User: An aspartate on a helix, flanked by another aspartate and a leucine, marks this site on the lead, cadmium, zinc and mercury transporting ATPase from Cystobacterineae. The binder is a nanobody.

Target: MEISVTSKGFEPASVTVKAGHTVRLVITRKTDRTCAKEIILDDLGINQPLPLDTPVTLEFTPSESGTLRYACAMDHIGGIVTIQ

Starting binder: EVQLVESGGGLVQPGGSLRLSCAASGRTDSIYFLAWFRQAPGQEREFVAGISLRLGITLYADSVRGRFTNSRDNSKNTLYLQMNSLRAEDTAVYYCAAGEAGKGRKMTSPGSYAYWGQGTLVTVSS

A model of the two together, with the target as the first chain:
């Protein structure tokens, strides 16, 4: 599952996965013109730096359905992982 | 006030297994993270494994990934750490910690946790 940070924000801004399955997010920041120089997943307690043009992998296995928001530190742009 | 009680530590040979338990009691409805940290003599407290309770998502330190498994009792506020393939470098006092929800909390950071147990000693020695 790939996510890019562009001038428009996180692309895609919506991802659907299944509970009980390992989710692998590969996040690459493609621009310097963004607040998303790090990705924040407060529900996981994760604050992960996103170096320019450098893929970063986050891996986890949710056991419950729900939604998981990812965002920049200022919470101006973000996206949602829907866990079914 | 949340109370955390660890158990299950002991002496084990390299390659052996232990299962640690952390029982949480008190006002646990505000607890968002449960985690295991460890501290060897002369070292800083190190994140081992933790769980985000709302989604049931577990994170592991790289040094234990594939060897240690977090799990929970669905009906109880009890966190387990199954430790397999133990090595001498796993020798430490293991602490259970509980953290409340909050913006900017880091599961791997001791500063994000308000409640700590007294610790249980794990010794891996031939």
């Amino acid at each position: 599952m790939e996510i890019s940070v562009t001038s428009k924000g996180f692309e895609p801004a919506s991802v659907t996965v299944k509970a009980g399955h390992t989710v692998r997010l590969v996040i690459t920041r493609k621009t310097d013109r963004t607040c998303a120089k790090e990705i924040i997943l407060d529900d996981l307690g994760i604050n992960q730096p996103l170096p320019l043009d450098t893929p970063v992998t986050l891996e986890f296995t949710p056991s419950e359905s729900g939604t998981l928001r990812y965002a920049c530190a200022m919470d101006h742009i973000g996206g949602i992982v829907t866990i079914q | 006030e949340v109370q955390l009680v660890e158990s299950g530590g002991g002496l084990v040979q390299p390659g052996g297994s232990l299962r640690l338990s952390c029982a949480a009691s008190g006002r646990t409805d505000s607890i968002y993270f449960l985690a295991w940290f460890r501290q060897a003599p002369g070292q800083e407290r190190e994140f081992v494994a933790g769980i985000s309770l709302r989604l049931g998502i577990t994170l592991y330190a790289d040094s234990v990934r594939g060897r240690f498994t977090n799990s929970r009792d669905n009906s109880k506020n009890t966190l387990y750490l199954q430790m397999n393939s133990l090595r001498a470098e796993d020798t430490a006092v293991y602490y259970c910690a509980a953290g409340e929800a909050g913006k900017g909390r880091k599961m791997t950071s001791p500063g994000s946790y308000a409640y700590w147990g007294q610790g249980t000693l794990v010794t891996v020695s031939s």

Advisor: Structures and binding effects here are computed, not measured, and may be mistaken. Numbering runs sequentially along each chain. Each round mutates the incumbent, the best binder so far.

User: In CDR3, M107 pairs backbone to backbone with target G45. Is predicted binding worse or better with M107D?

Advisor: Worse, and no reliable pose emerges. Target D42 and D43 lie nearby, so another negative charge is probably repelled.

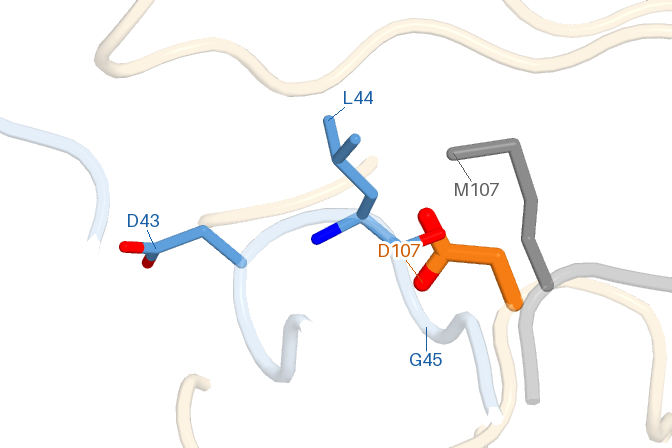
M107D beside target D43, L44 and G45, with the old side chain gray, the new one orange and the target blue. The close-ups each come from a single predicted structure, whose polar contacts are dashed; the discussion ignores those that don't recur across predictions.

User: L55 in CDR2 hydrogen-bonds to the backbone of target S63 and E64 and rests against G66, L68 and I83. Binder R105, in CDR3, grazes target G45 and I46. What consequence do L55H and R105F have together?

Advisor: Predicted binding becomes weaker, with an uncertain pose. Polar histidine may suit that greasy patch poorly, though the mutations aren't separated.

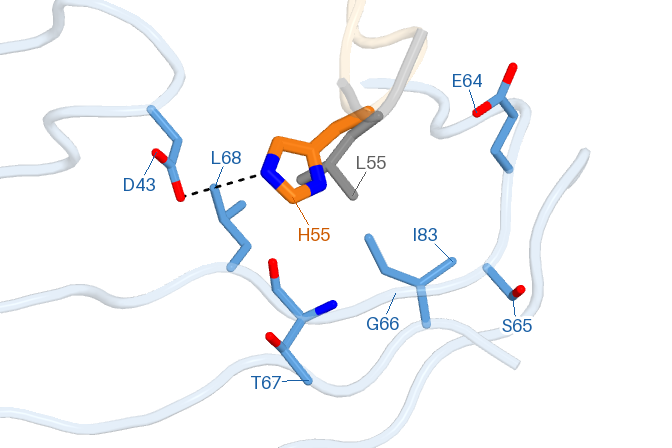
L55H near target E64, G66, L68 and I83.

User: The backbone of G56, in CDR2, hydrogen-bonds to target S63. True or false: G56R would boost affinity.

Advisor: False; predicted affinity drops sharply, and the binder cannot be placed with confidence. Glycine probably allows a close approach or backbone shape that arginine disrupts.

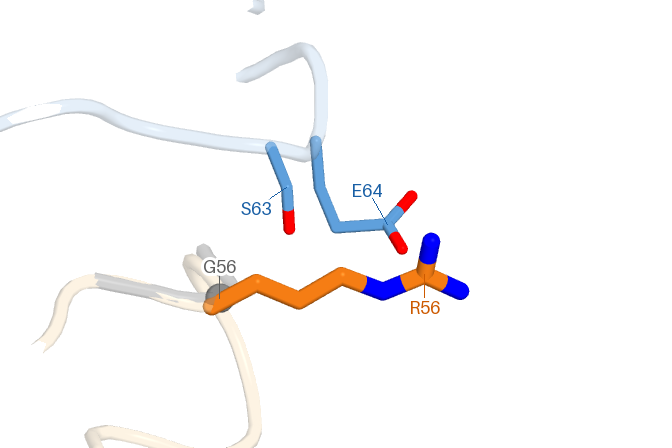
G56R laid onto the earlier design's pose, beside target S63 and E64.

User: K106 in CDR3 lies against target N47. Does K106R, combined with G56R at the contact with target S63, weaken or strengthen binding?

Advisor: It weakens predicted binding, again without a dependable pose. K106R preserves the charge, so losing glycine is the likelier problem.

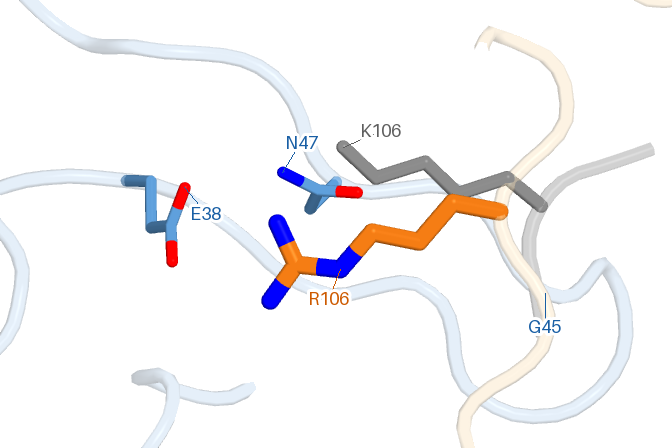
K106R near target E38, G45 and N47.

User: S52 in CDR2 hydrogen-bonds to the backbone of target D43, while binder R105 skims target G45 and I46. Identify the impact of S52N with R105F.

Advisor: Predicted binding strength increases, and both mutations enter the incumbent. N52 keeps the hydrogen bond and F105 the same faint touch, so the contacts neither explain the gain nor show which mutation supplies it.

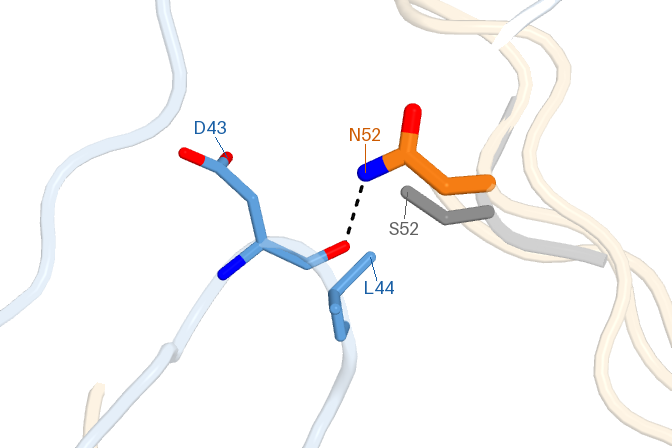
S52N beside target D43 and L44.

User: Binder M107 now leans on target L44 besides pairing with G45. Give a verdict on M107R: tighter, looser or the same?

Advisor: Tighter, as modelled, so R107 is carried forward. It keeps the backbone bond and nestles against target G45, as does binder F105. Binder L59 shifts from target I46 to L44, while binder Y32 loses its hydrogen bond to target D43 and binder F33 its packing there. Positive charge plausibly suits this acidic neighbourhood, consistent with M107D, although R107 forms no salt bridge.

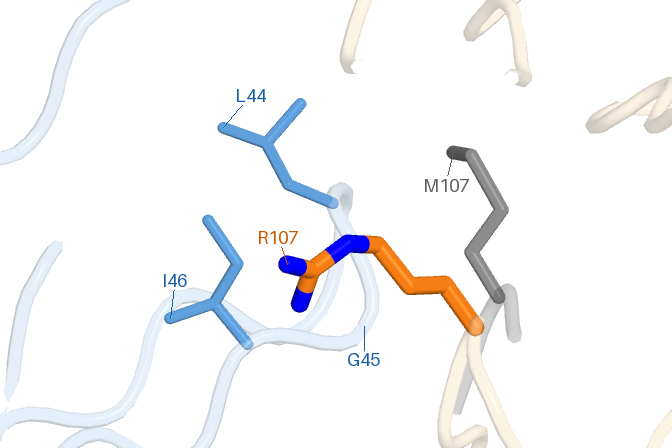
M107R alongside target L44, G45 and I46.

User: S30 in CDR1 has no lasting target contact. Is binding worse or better with S30G?

Advisor: Much worse, by prediction. G30 makes no stable contact either. Binder F105 loses its packing against target G45, while binder Y32 and G104 gain hydrogen bonds to target D43 and D42, respectively. That hardly explains the drop; glycine may loosen the loop.

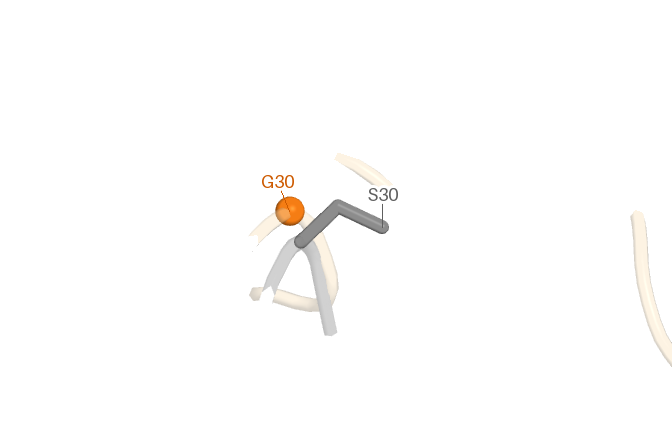
S30G, with no target residue close enough to draw.

User: Binder F105 sits against target G45. What consequence does F105L have?

Advisor: Computed binding becomes weaker. L105 only brushes target D42 and G45. Elsewhere, binder F33 replaces L59 against target L44, binder Y32 hydrogen-bonds to target D43, and binder K103 gains a salt bridge with target D75. A flat ring probably covers the exposed backbone at glycine better than a branched chain does.

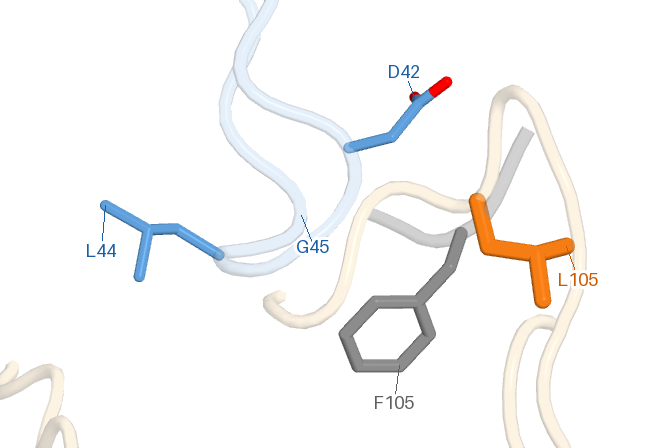
F105L near target D42, L44 and G45.

User: I57 in CDR2 fits against target L44, F60 and P62, and binder R107 pairs with target G45. True or false: I57Y with R107Y would boost affinity.

Advisor: False; predicted affinity falls steeply, leaving no trustworthy pose. Tyrosine may crowd the hydrophobic patch, the lost positive charge may matter, or both.

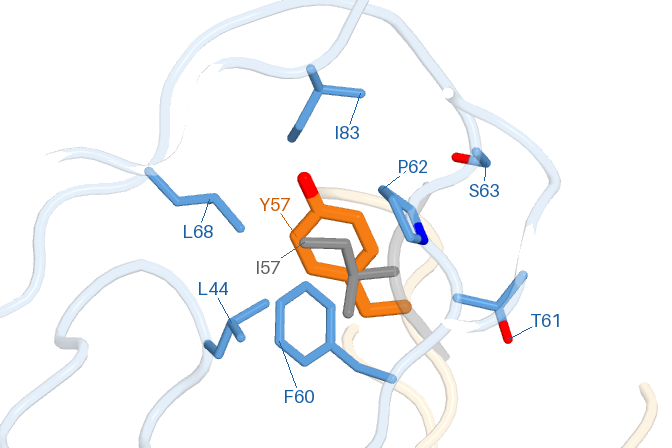
I57Y among target L44, F60, P62 and L68.

User: Binder L55 contacts target G66, L68 and I83. Does L55A alone weaken or strengthen binding?

Advisor: It greatly weakens predicted binding, and the pose is unresolved. Alanine could still offer the same backbone bonds, which suggests that leucine's nonpolar bulk helps seat this loop.

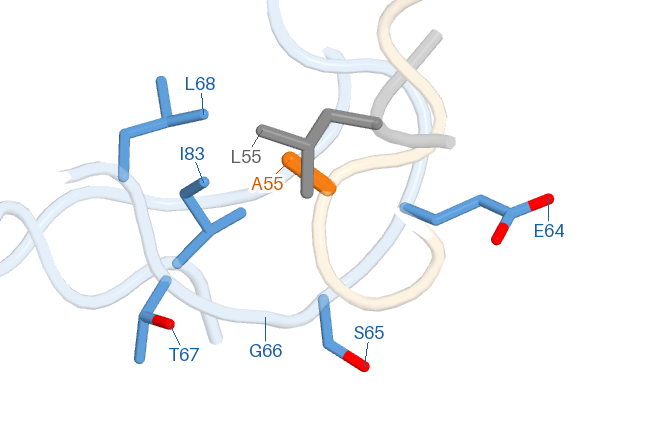
L55A facing target G66, L68 and I83.

User: In CDR1, I31 has no persistent contact, while Y32 hydrogen-bonds to the backbone of target D42 and rests on D43. Identify the impact of I31T with Y32D.

Advisor: Predicted binding strength increases, making this the incumbent. Neither new residue steadily touches the target. However, binder F33 settles on target L44, binder A101 meets target D43, and binder G102 pairs with the backbone of target D42, while binder L55 loses target I83. Removing the tyrosine may let CDR3 approach the helix, but neither mutation can be credited alone.

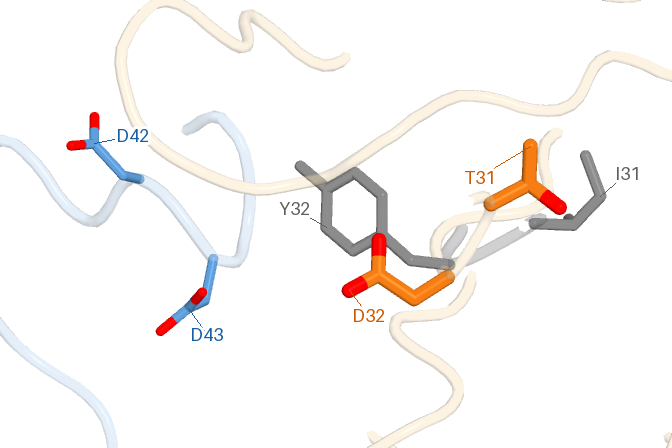
Y32D and I31T with target D42 and D43.

User: F33 in CDR1 touches target L44. R54 in CDR2 forms a salt bridge with target D43 and hydrogen-bonds to the backbone of target T67. Your verdict on F33M with R54N: tighter, looser or the same?

Advisor: Far looser in the prediction. M33 only grazes target D43 and L44, N54 scarcely reaches target E64, and binder G56 loses its backbone pairing with target S63. Losing the salt bridge and the aromatic packing could both contribute.

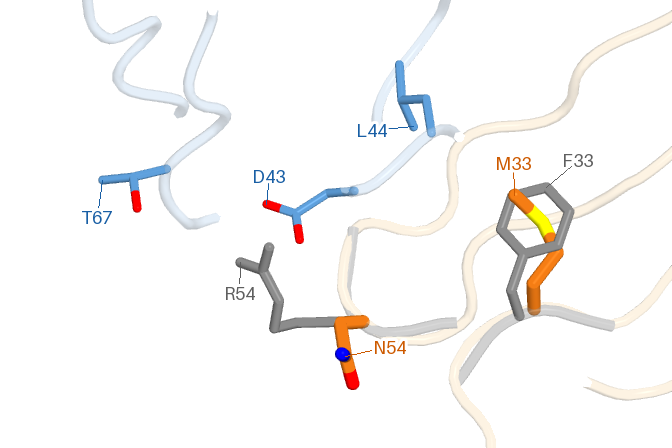
R54N and F33M near target D43, L44 and T67.

User: Binder L55 still lies against target G66 and L68. Is binding worse or better with L55M?

Advisor: Predicted binding is worse. M55 keeps the backbone bonds and contacts target D43, L68 and I83, but binder R54 loses its bond to target T67. The longer, more flexible chain may disturb its neighbour, so being hydrophobic seems insufficient here.

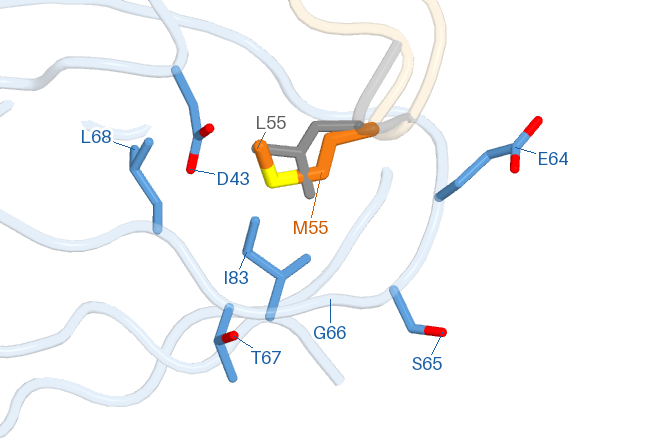
L55M among target D43, T67, L68 and I83.

User: G102 in CDR3 pairs with the backbone of target D42. What consequence does G102S have, together with L55W at the patch around target L68?

Advisor: Modelled binding becomes much weaker, with no convincing pose. Tryptophan is probably too bulky for leucine's place, though serine might also strain CDR3.

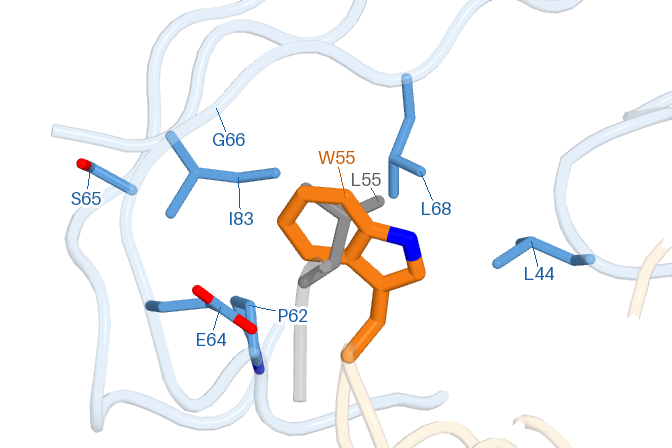
L55W near target L44, P62, G66, L68 and I83.

User: Binder R54 holds target D43 and T67, and binder I57 covers target L44, F60 and P62. True or false: R54S with I57V would boost affinity.

Advisor: False; computed affinity goes far down, and the pose changes. S54 hydrogen-bonds along the target loop from S63 to G66, while V57 retains only target L44. Those new bonds apparently cannot replace the charge pair and fuller hydrophobic contact.

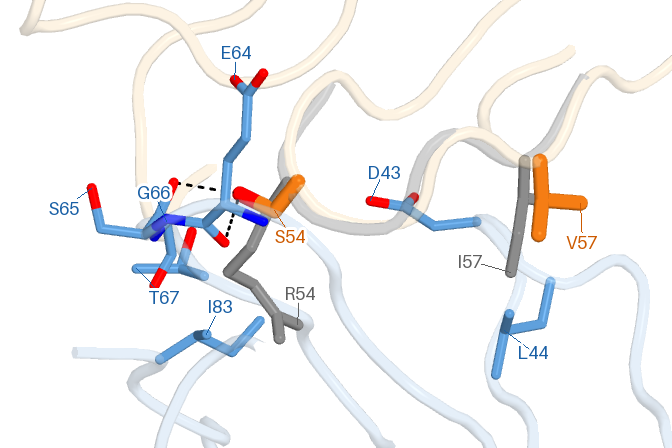
R54S and I57V, with the old binder laid onto the new pose, near target D43, L44, E64, S65 and G66.

User: G104 in CDR3 lightly touches target D42. Does G104I, with I57L at the patch around target F60, weaken or strengthen binding?

Advisor: It weakens predicted binding severely, and the binder's placement is uncertain. Leucine's different branching may fit poorly, or isoleucine may distort CDR3; this pair cannot tell us which.

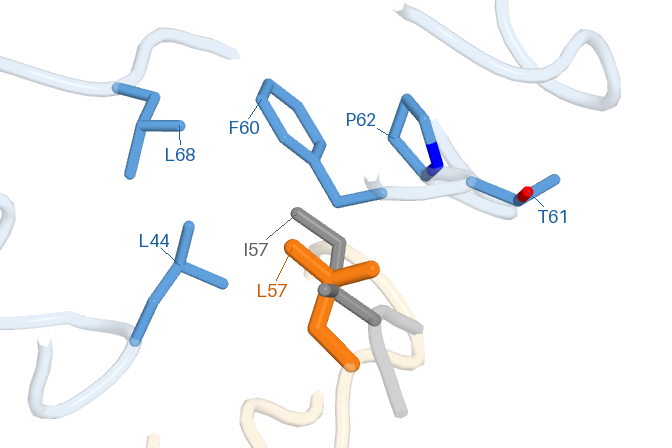
I57L facing target L44, F60 and P62.

User: Binder L55 pairs with the backbone of target S63 and E64, and binder I57 rests on target L44, F60 and P62. Identify the impact of L55P with I57M.

Advisor: Predicted binding strength decreases greatly, with no reliable pose. Proline lacks an amide hydrogen and restricts the backbone, which could break that pairing. Methionine may also fit less snugly than isoleucine.

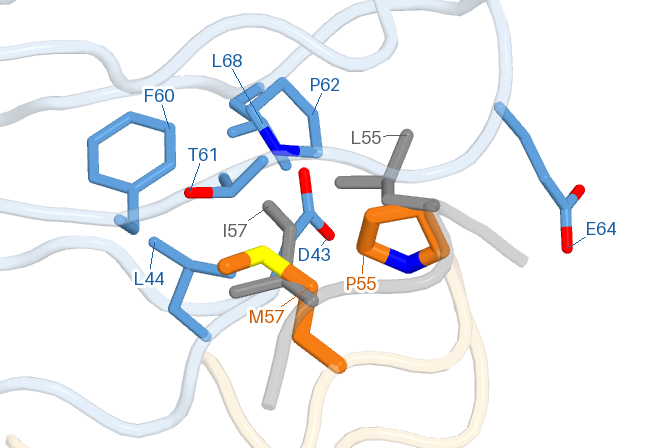
L55P and I57M near target L44, F60, P62, E64 and L68.

User: Which design is best overall?

Advisor: The incumbent carrying I31T, Y32D, S52N, R105F and M107R. It is predicted to bind far better than the start, with a confidently modelled interface.

Final binder: EVQLVESGGGLVQPGGSLRLSCAASGRTDSTDFLAWFRQAPGQEREFVAGINLRLGITLYADSVRGRFTNSRDNSKNTLYLQMNSLRAEDTAVYYCAAGEAGKGFKRTSPGSYAYWGQGTLVTVSS

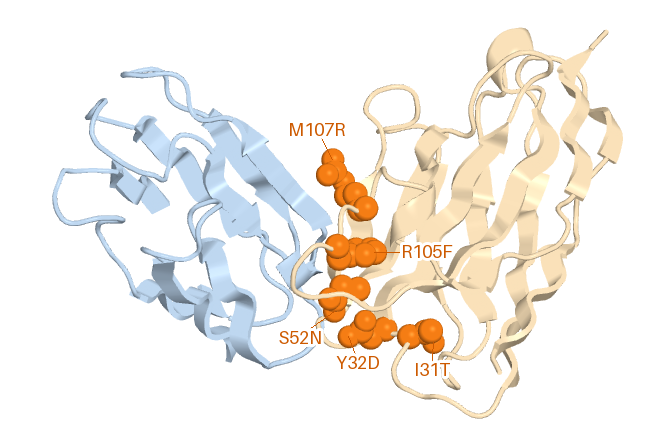
The whole final complex, target pale blue and binder pale orange, with side chains that differ from the start as orange spheres.

User: What does this target want from a binder?

Advisor: The predictions favor a closely fitted CDR2: arginine at 54 for target D43, leucine at 55 for target G66 and L68, glycine at 56 beside target S63, and isoleucine at 57 for target L44, F60 and P62. Evidence for 54 and 57 comes only from paired mutations, as does support for binder T31, D32, F33 and N52.

In CDR3, they favor an aromatic ring at 105 over target L44 and G45, and a long, positive side chain at 107, whose backbone pairs with target G45. Modelled salt bridges from binder K103 to target D75 and from framework R72 to target E64 also complement this acidic site.

They argue against aspartate at binder position 107, arginine at 56, reshaping the leucine at 55, and glycine at 30, even though that position makes no steady contact.